The target is a DUF309 domain-containing protein from Roseobacteraceae, possibly a single domain of a longer chain. Its binding site is mostly helical, with hydrophobic patches bordered by charged side chains. The binder is an 80-residue minibinder. All structures here are computed, and each reported effect is a model's estimate of the interface, not a measurement.

Target sequence: MGWTPAYPAYVPGQTLRPPDDAYADLRETVKPGMTPEELADCRAWTEGWRLFDAEYFWEAHEVWEPIWMQLPPNSAARHVSQAAIQLANAALKIRMGRPGAALRLCKLAREHVIRTNGRQALGMHPTSLLSRIEKVEERLRLCAL

Starting binder: EEPFEADEDIKWLVKMWLSFFYDDIEIIIVIENTGFYAKIEVRAPDTGDIVDVDFYKDDEGEKRALIRMPDGTRKLFRLR

Backbone model:
């Protein structure tokens, strides 16, 4: 089972929501007791970024959700996963024509990057995550023009 | 009354999920905050929608949140 989606990308209010089990195979790659280092190589994490890059933003959050749920509070890895989820939502809000909400979500994602205290987690340096946030923010600036 | 501590993770999860559907939300009612069960009503100011969220522990002691959307859809979270 690869990352190839069986359904169109979900855009709330515009397309149909996929079945609850549509991404169960990817979600189930997250196993109880996995360390943050093991989660960095987990298909849910890596394929979630492939979904994000293909503009399947709600779906990226779906596969990242079990990763977030397993990580300790206030750990750098938890903050990276929270930033990723908030960024996916921000990108989705742009698709929905809601740039104000997208901007607020980018700010929330940046707050989580700050709380990593500069530590790499889930295979990502905080600067790599900031670069992705900046790309979404650039799209917002173009919308305002 | 002191809020239940595990609620911060569940609160974040509920707010995160609802933010995919609403641009903003506000908590308007908290009922039965005992640590075993709580009900929160959330209002989306833009639409006037009311969302019910039930917090409880299952038979195995796992914390859960059930979100009931106005259109009848439901989302169940299982948080360890």
């Amino acid at each position: 089972m690869g990352w190839t989606p069986a359904y169109p990308a979900y855009v709330p209010g515009q397309t149909l929501r996929p079945p609850d089990d549509a991404y169960a195979d990817l979600r189930e790659t997250v196993k109880p007791g996995m360390t943050p280092e093991e989660l960095a190589d987990c298909r849910a994490w890596t394929e979630g970024w492939r979904l994000f890059d293909a503009e399947y933003f709600w779906e990226a959050h779906e596969v990242w959700e079990p990763i977030w749920m397993q990580l300790p509070p206030n750990s750098a890895a938890r903050h990276v996963s929270q930033a990723a989820i908030q960024l996916a939502n921000a990108a989705l809000k742009i698709r929905m024509g809601r740039p104000g909400a997208a901007l607020r979500l980018c700010k929330l994602a940046r707050e989580h990057v700050i709380r990593t205290n500069g530590r790499q987690a889930l295979g990502m340096h905080p600067t790599s995550l900031l670069s992705r946030i900046e790309k979404v923010e650039e799209r917002l600036r173009l919308c305002a023009l | 009354e002191e809020p239940f501590e595990a609620d911060e993770d569940i609160k974040w999860l509920v707010k995160m999920w609802l933010s995919f559907f609403y641009d903003d939300i506000e908590i308007i009612i908290v009922i039965e905050n005992t640590g075993f069960y709580a009900k929160i009503e959330v209002r989306a100011p833009d639409t006037g929608d009311i969302v019910d969220v039930d917090f409880y522990k299952d038979d195995e002691g796992e914390k859960r949140a059930l979100i009931r959307m106005p259109d009848g859809t439901r989302k169940l979270f299982r948080l360890r």

The binder's first helix lies across target W58, H61, W68 and I85. The loop after it meets target K93 and R98, while the fifth strand runs past target E65 and M69. Each step mutates the current lead, initially the starting binder, and is compared with it.

## Step 1: D23E/R78F

Binder D23, in the loop, forms salt bridges with target K93 and R98; binder R78, on the strand, grazes target M69. Probably, D23E/R78F leaves the binder holding the target about as tightly. E23 pairs with target R98 and R104, so the retained charge may compensate for losing K93. Binder F78 stays peripheral. The lead is unchanged.

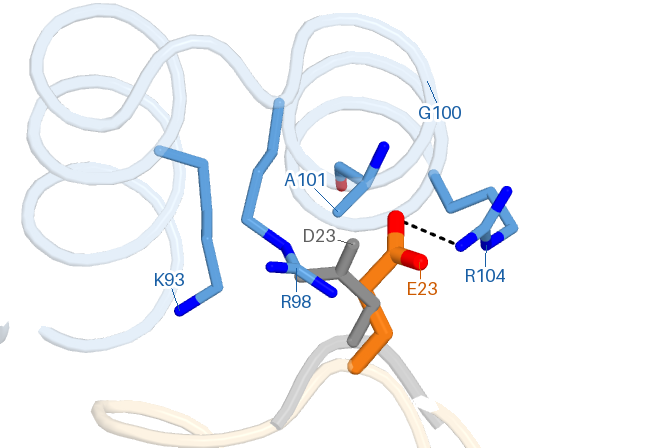
D23E near target K93, R98 and R104, with the old side chain gray, the new one orange and target residues blue. The close-ups each come from a single predicted structure, whose polar contacts are dashed; the discussion ignores those that don't recur across predictions.

## Step 2: L13V/F21Y

On the helix, binder L13 rests against target W68 and M69, and binder F21 against target Y10 and P12. This variant is predicted to bind more weakly than the current lead. V13 hardly reaches W68, while Y21 hydrogen-bonds to target W58 but leaves Y10 and P12. Either loss of packing could be responsible.

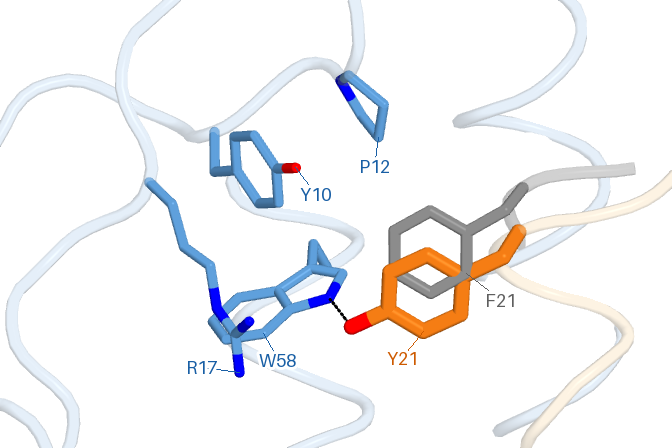
F21Y with target Y10, P12 and W58.

## Step 3: F20T/T73D

Binder F20 nestles among target W58, H61, I85, N89 and L92; binder T73, on the strand, brushes target R17. Introduced together, these mutations are a predicted setback for binding. D73 gains a salt bridge to R17, but T20 keeps only W58 and L92. Threonine may be too short to fill this largely hydrophobic pocket.

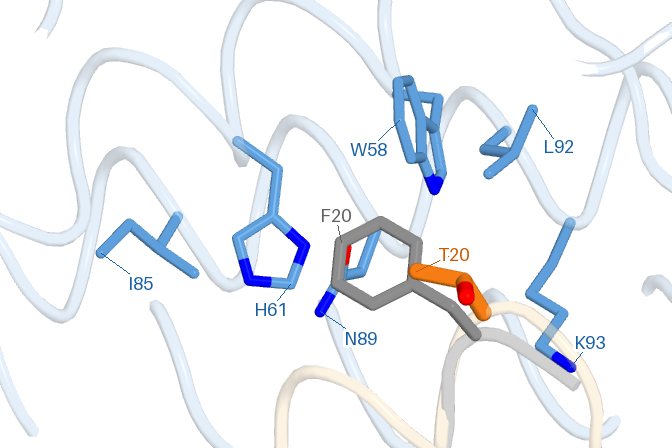
F20T with target W58, H61, I85 and L92.

## Step 4: D23Y/R78K

Binder D23 again gives up its place between target K93 and R98, and binder R78 skims target M69. Probably, D23Y/R78K leaves binding much weaker. Y23 lies against target G100, A101 and R104 without salt bridges, while binder K78 remains marginal. Removing an acid from this basic patch is the likelier cause.

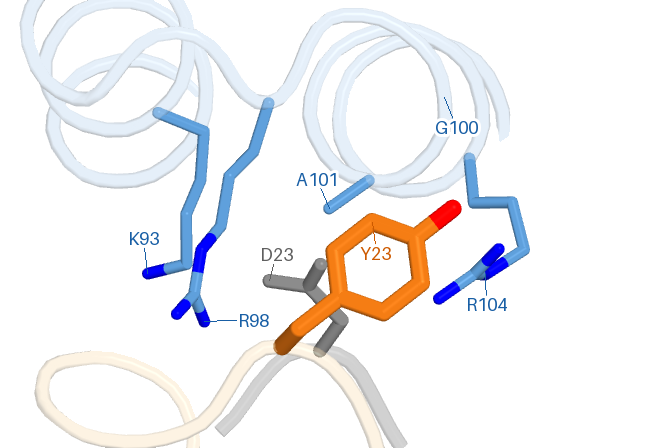
D23Y with target K93, R98, A101 and R104.

## Step 5: S19L/Y22E

Binder S19, on the helix, hydrogen-bonds to target N89 and makes backbone hydrogen bonds with N89 and K93. Binder Y22, in the loop, also has a backbone bond to K93. Predicted binding is far weaker than the lead's, and the model cannot place the variant reliably. Leucine may crowd a close polar contact, though Y22E could also contribute.

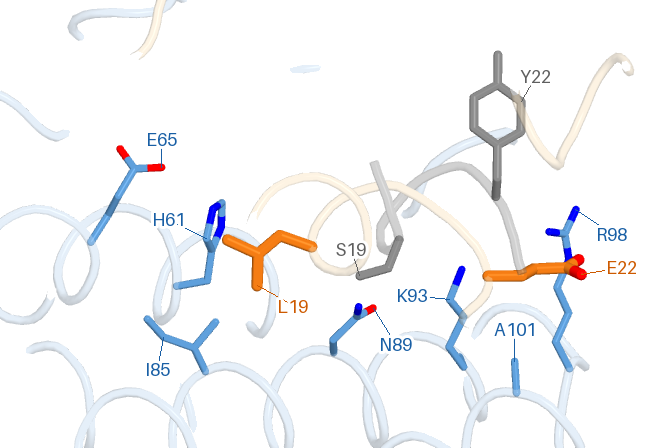
S19L/Y22E laid onto the earlier design's pose, near target N89 and K93.

## Step 6: W17R/D23E

Binder W17, on the helix, leans against target R17, and binder D23 pairs with target K93 and R98. In the model, this pair of mutations is a large setback, leaving no trustworthy bound arrangement. Since D23E was tolerated in step 1, suspicion falls on W17R, which puts a positive charge near the target's arginine.

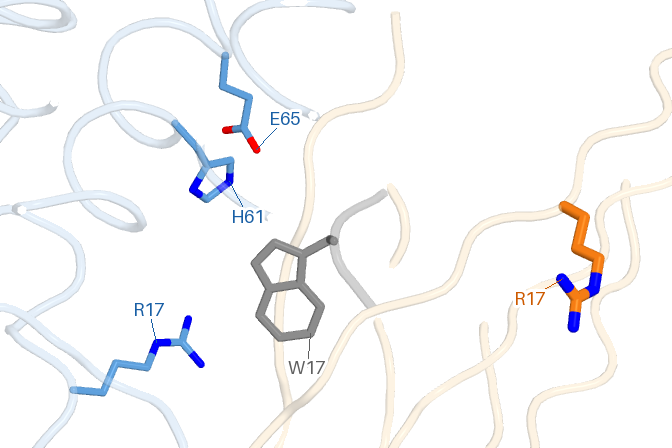
W17R laid onto the earlier design's pose, near target R17, H61 and E65.

## Step 7: F20Q/F21S

Binder F20 fills the pocket by target W58 and L92, and binder F21 covers target Y10 and P12. Probably, F20Q/F21S loosens the binder's hold. Q20 hydrogen-bonds to target W58, H61 and E62, while S21 only brushes target K93 and R98. The new polar bonds apparently do not repay the loss of both aromatic rings.

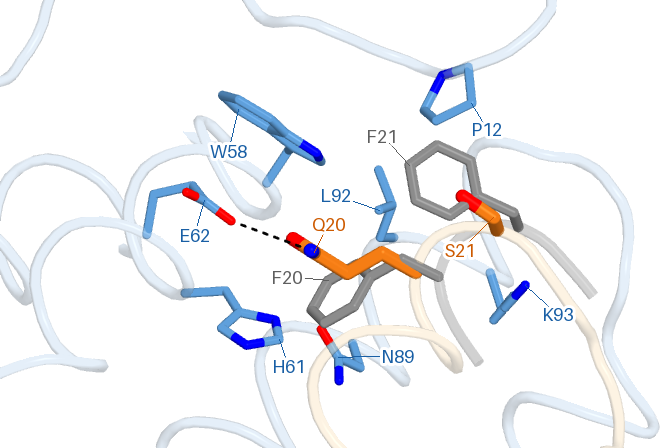
F20Q/F21S with target P12, W58, H61 and E62.

## Step 8: Y22M/R78L

Binder Y22 makes a backbone hydrogen bond with target K93, and binder R78 lies at the edge of target M69. This variant is expected to bind more weakly than the lead. M22 loses that bond, and L78 adds little contact. Tyrosine may help position the loop, but the contacts do not settle the cause.

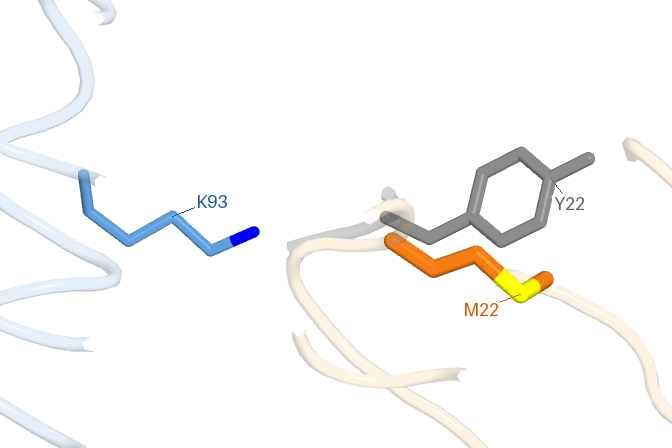
Y22M beside target K93.

## Step 9: W12L/F20M

Binder W12, on the helix, spans target W68, Q82, I85 and Q86; binder F20 occupies the pocket by target W58. Together, these mutations are a predicted improvement for binding. L12 keeps only W68, and M20 touches target W58, H61 and L92. Binder M16 shifts from I85 toward W68 and Q82 and gains a backbone bond to target N89. Slimmer hydrophobic side chains may let the helix settle better, though neither mutation can be credited alone. Both are carried into the new lead.

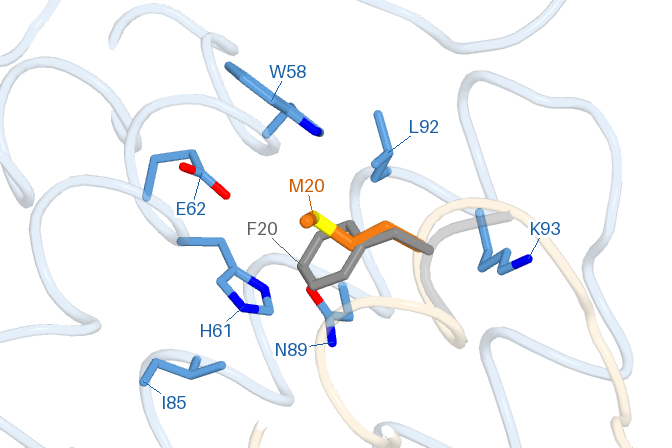
F20M with target W58, H61 and L92.

## Step 10: W17N/F21S

In the current lead, binder W17 hydrogen-bonds to target E62, and binder F21 still covers target Y10 and P12. Probably, W17N/F21S leaves the binder holding far less tightly. N17 bonds to target E65 instead, S21 makes only glancing contacts, and binder M16 loses its backbone bond to target N89. Small polar residues seem poor substitutes for these rings.

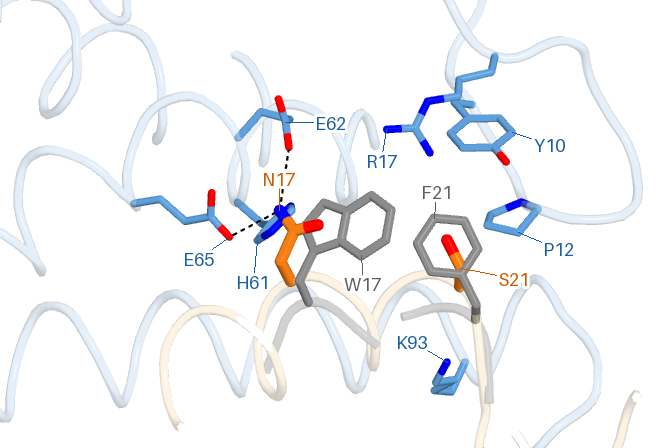
W17N/F21S with target Y10, P12, E62 and E65.

## Step 11: F21A/D23Q

Binder F21 sits against target Y10 and P12, and binder D23 bridges target K93 and R98. This variant is computed to bind much more weakly than the lead. A21 touches target W58 instead, and Q23 hydrogen-bonds to R98 without the charge pairing. Losing the ring and losing the acid may both matter.

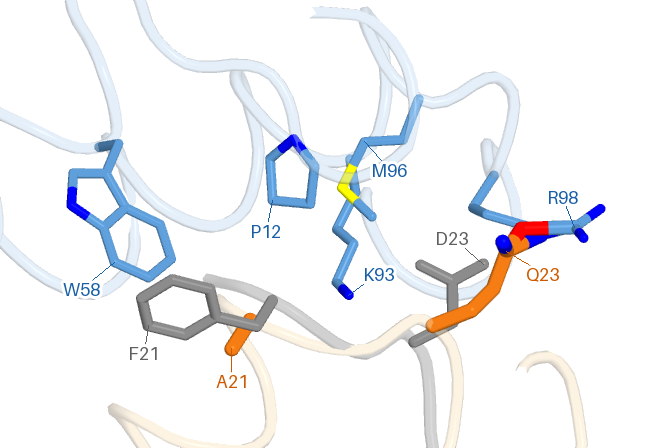
D23Q/F21A near target P12, W58, K93 and R98, with the old binder laid onto the new pose.

## Step 12: L13A/F21Y

Binder L13 contacts target W68 and M69, and binder F21 contacts target Y10 and P12. Introduced into this lead, the mutations are roughly neutral for predicted binding. A13 retains W68. Unlike in step 2, Y21 keeps the ring's packing while hydrogen-bonding to target Y10 and W58, perhaps offsetting the smaller residue at binder position 13. Neither mutation is kept.

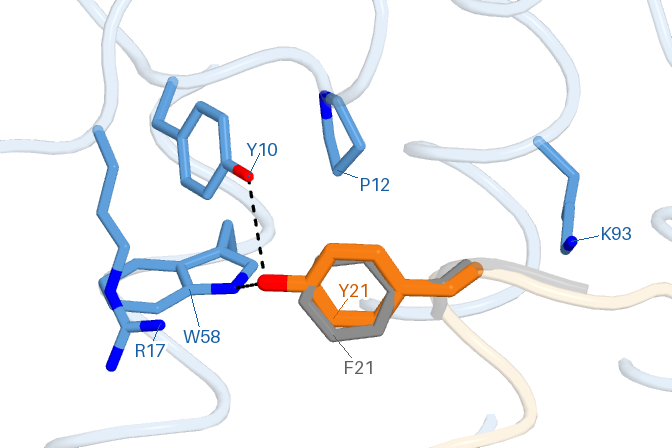
F21Y with target Y10, P12 and W58.

## Step 13: F21Y/R80N

Binder F21 lies against target Y10 and P12, while the binder's terminal R80 has no steady target contact. Probably, F21Y/R80N leaves the binder gripping the target more tightly. Y21 again adds hydrogen bonds to target Y10 and W58 without losing its packing, this time with binder L13 intact. N80 only grazes target Q70, so tyrosine is the more plausible contributor, although it is not tested alone. This variant becomes the current lead.

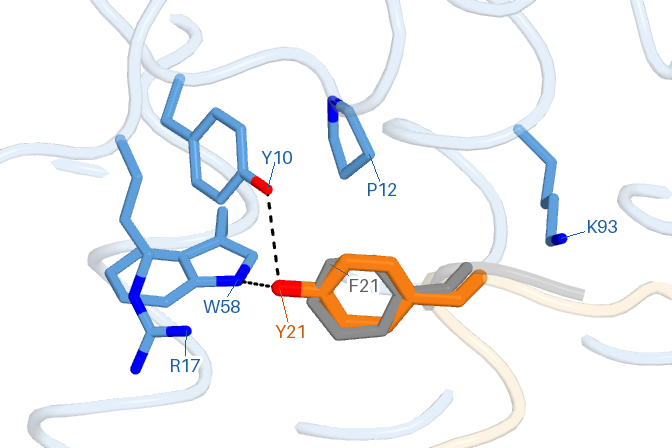
F21Y among target Y10, P12, R17 and W58.

## Step 14: T73S/L79Q

On the strand, binder T73 skims target R17, and binder L79 now only skims target M69. This variant is predicted to bind about as strongly as the lead. S73 and Q79 remain just as peripheral, which may explain the tolerance. The lead stays as it is.

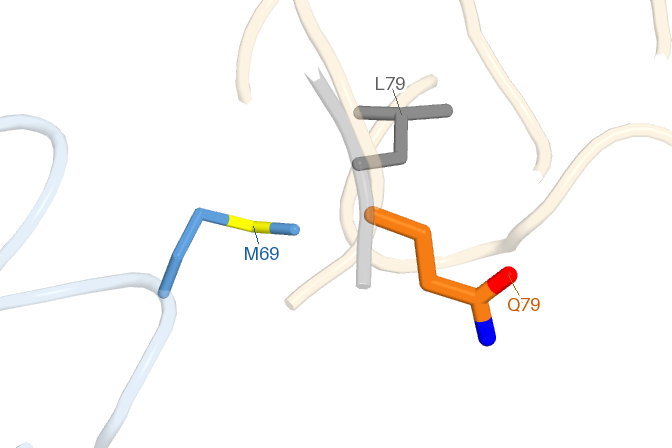
L79Q beside target M69.

## Step 15: M20G/F77G

Binder M20 contacts target W58, H61 and L92, and binder F77, on the strand, rests on target E65. These mutations are a severe setback for modelled binding, and the variant's placement is uncertain. Glycine removes both side chains and may also destabilize the helix and strand.

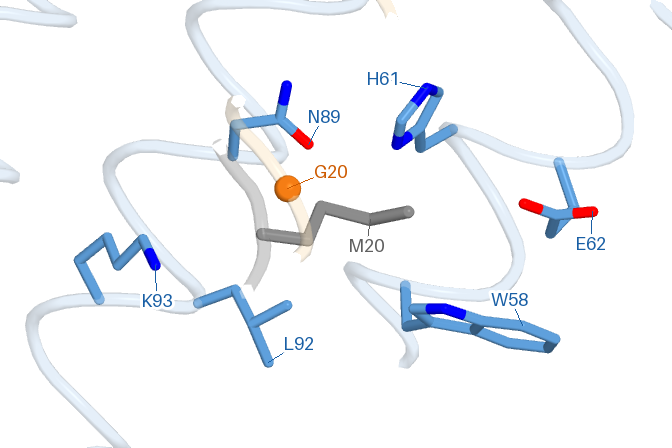
M20G with target W58, H61 and L92.

## Step 16: Y21M/D23E

Binder Y21 hydrogen-bonds to target Y10 and W58 and covers Y10 and P12; binder D23 pairs with target K93 and R98. Probably, Y21M/D23E weakens binding greatly. M21 keeps only P12, while E23 bridges target R98 and R104 as it did in step 1. That earlier tolerance points to the loss of tyrosine's ring and hydroxyl as the main cost.

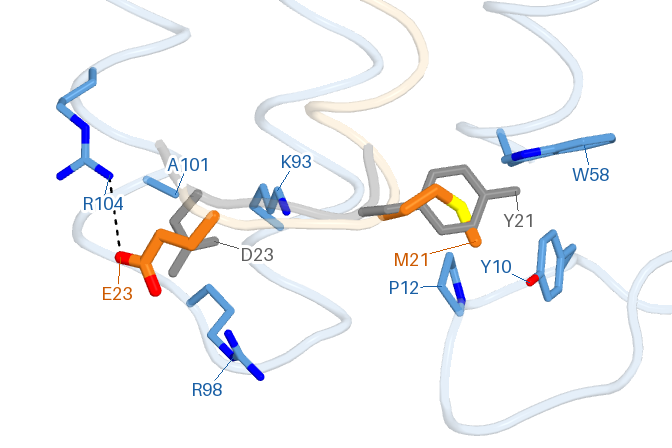
D23E/Y21M with target Y10, P12, W58, R98 and R104.

## Step 17: D9S/F77Y

Binder D9, early in the helix, touches target W68 and forms a salt bridge with target R78. Binder F77 rests on target E65. Predicted binding is about as strong as the lead's. S9 hydrogen-bonds to target R78, and Y77 adds a hydrogen bond to E65 while keeping its packing. A loss and a gain may cancel, or both may be minor. Neither mutation is adopted.

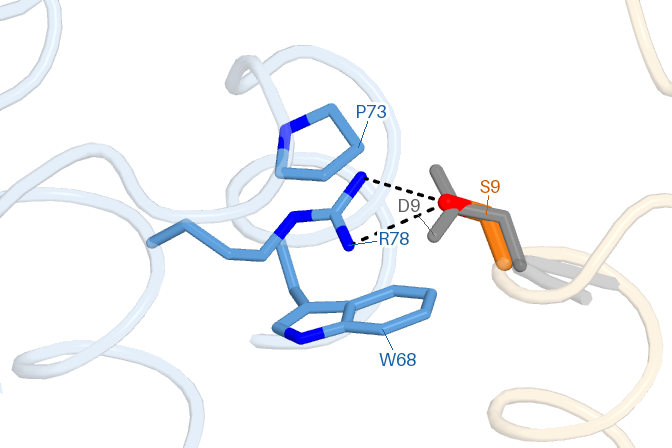
D9S with target W68, P73 and R78.

## Step 18: M16L/F77R

Binder M16, in mid-helix, touches target W68, Q82 and Q86 and has a backbone bond to target N89; binder F77 lies over target E65. In this lead, the mutations are a large predicted setback. L16 retains only W68. R77 forms salt bridges with target E62 and E65 but approaches the like charge of target R27, and binder W17 loses its bond to E62. Poorer helix packing and charge repulsion are both plausible causes.

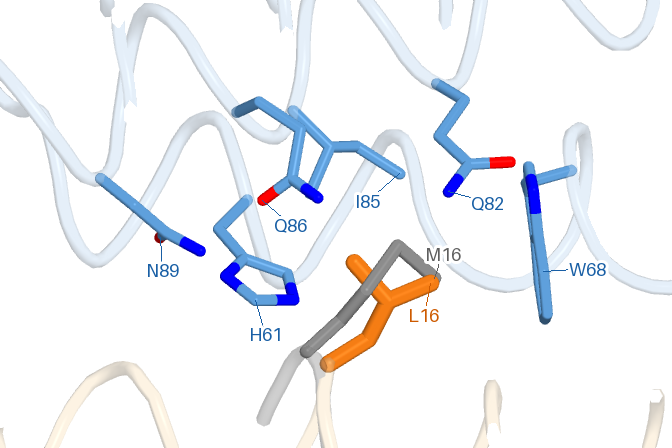
M16L with target W68, Q82, Q86 and N89.

## Step 19: Y21W/K75W

Binder Y21 bonds to target Y10 and W58. Binder K75, on the strand, forms salt bridges with target E62 and E65, close to target R27. Probably, Y21W/K75W leaves the binder holding the target much less tightly. W21 touches only target P12, and W75 lies against target Y10, R17 and W58. The added bulk apparently cannot replace the lost hydrogen bonds and salt bridges.

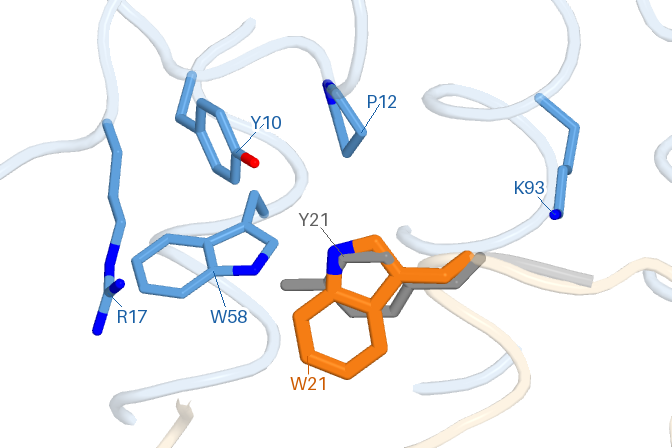
Y21W with target Y10, P12 and W58.

## What the predictions favor

The best design is the lead from step 13, carrying W12L/F20M/F21Y/R80N. It is predicted to bind far more strongly than the starting binder, with a confidently modelled interface.

Final binder: EEPFEADEDIKLLVKMWLSMYYDDIEIIIVIENTGFYAKIEVRAPDTGDIVDVDFYKDDEGEKRALIRMPDGTRKLFRLN

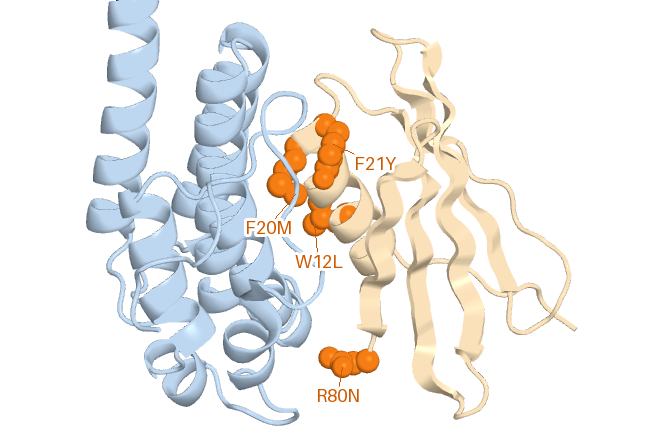
The final complex, with the target pale blue, the binder pale orange and side chains that differ from the start as orange spheres.

Because mutations come in pairs, preferences at single positions are inferences. Along the binder's helix, the predictions favor leucines at 12 and 13 and methionine at 16 around target W68, with a sizeable hydrophobic residue such as methionine at 20 against target W58, H61 and L92. Binder position 21 suits tyrosine, which can both cover target Y10 and P12 and hydrogen-bond to Y10 and W58. Binder W17, S19 and Y22 are worth retaining for their bonds to target E62, N89 and K93.

The target's charged border favors complementary partners: an acid at binder position 23 for target K93 and R98, and lysine at 75 for target E62 and E65. Phenylalanine or tyrosine suits binder position 77, while 9, 73 and 79 appear more forgiving. The predictions argue against small or polar residues at binder position 20, small residues or tryptophan at 21, an uncharged residue at 23, and added positive charge near target R17 or R27.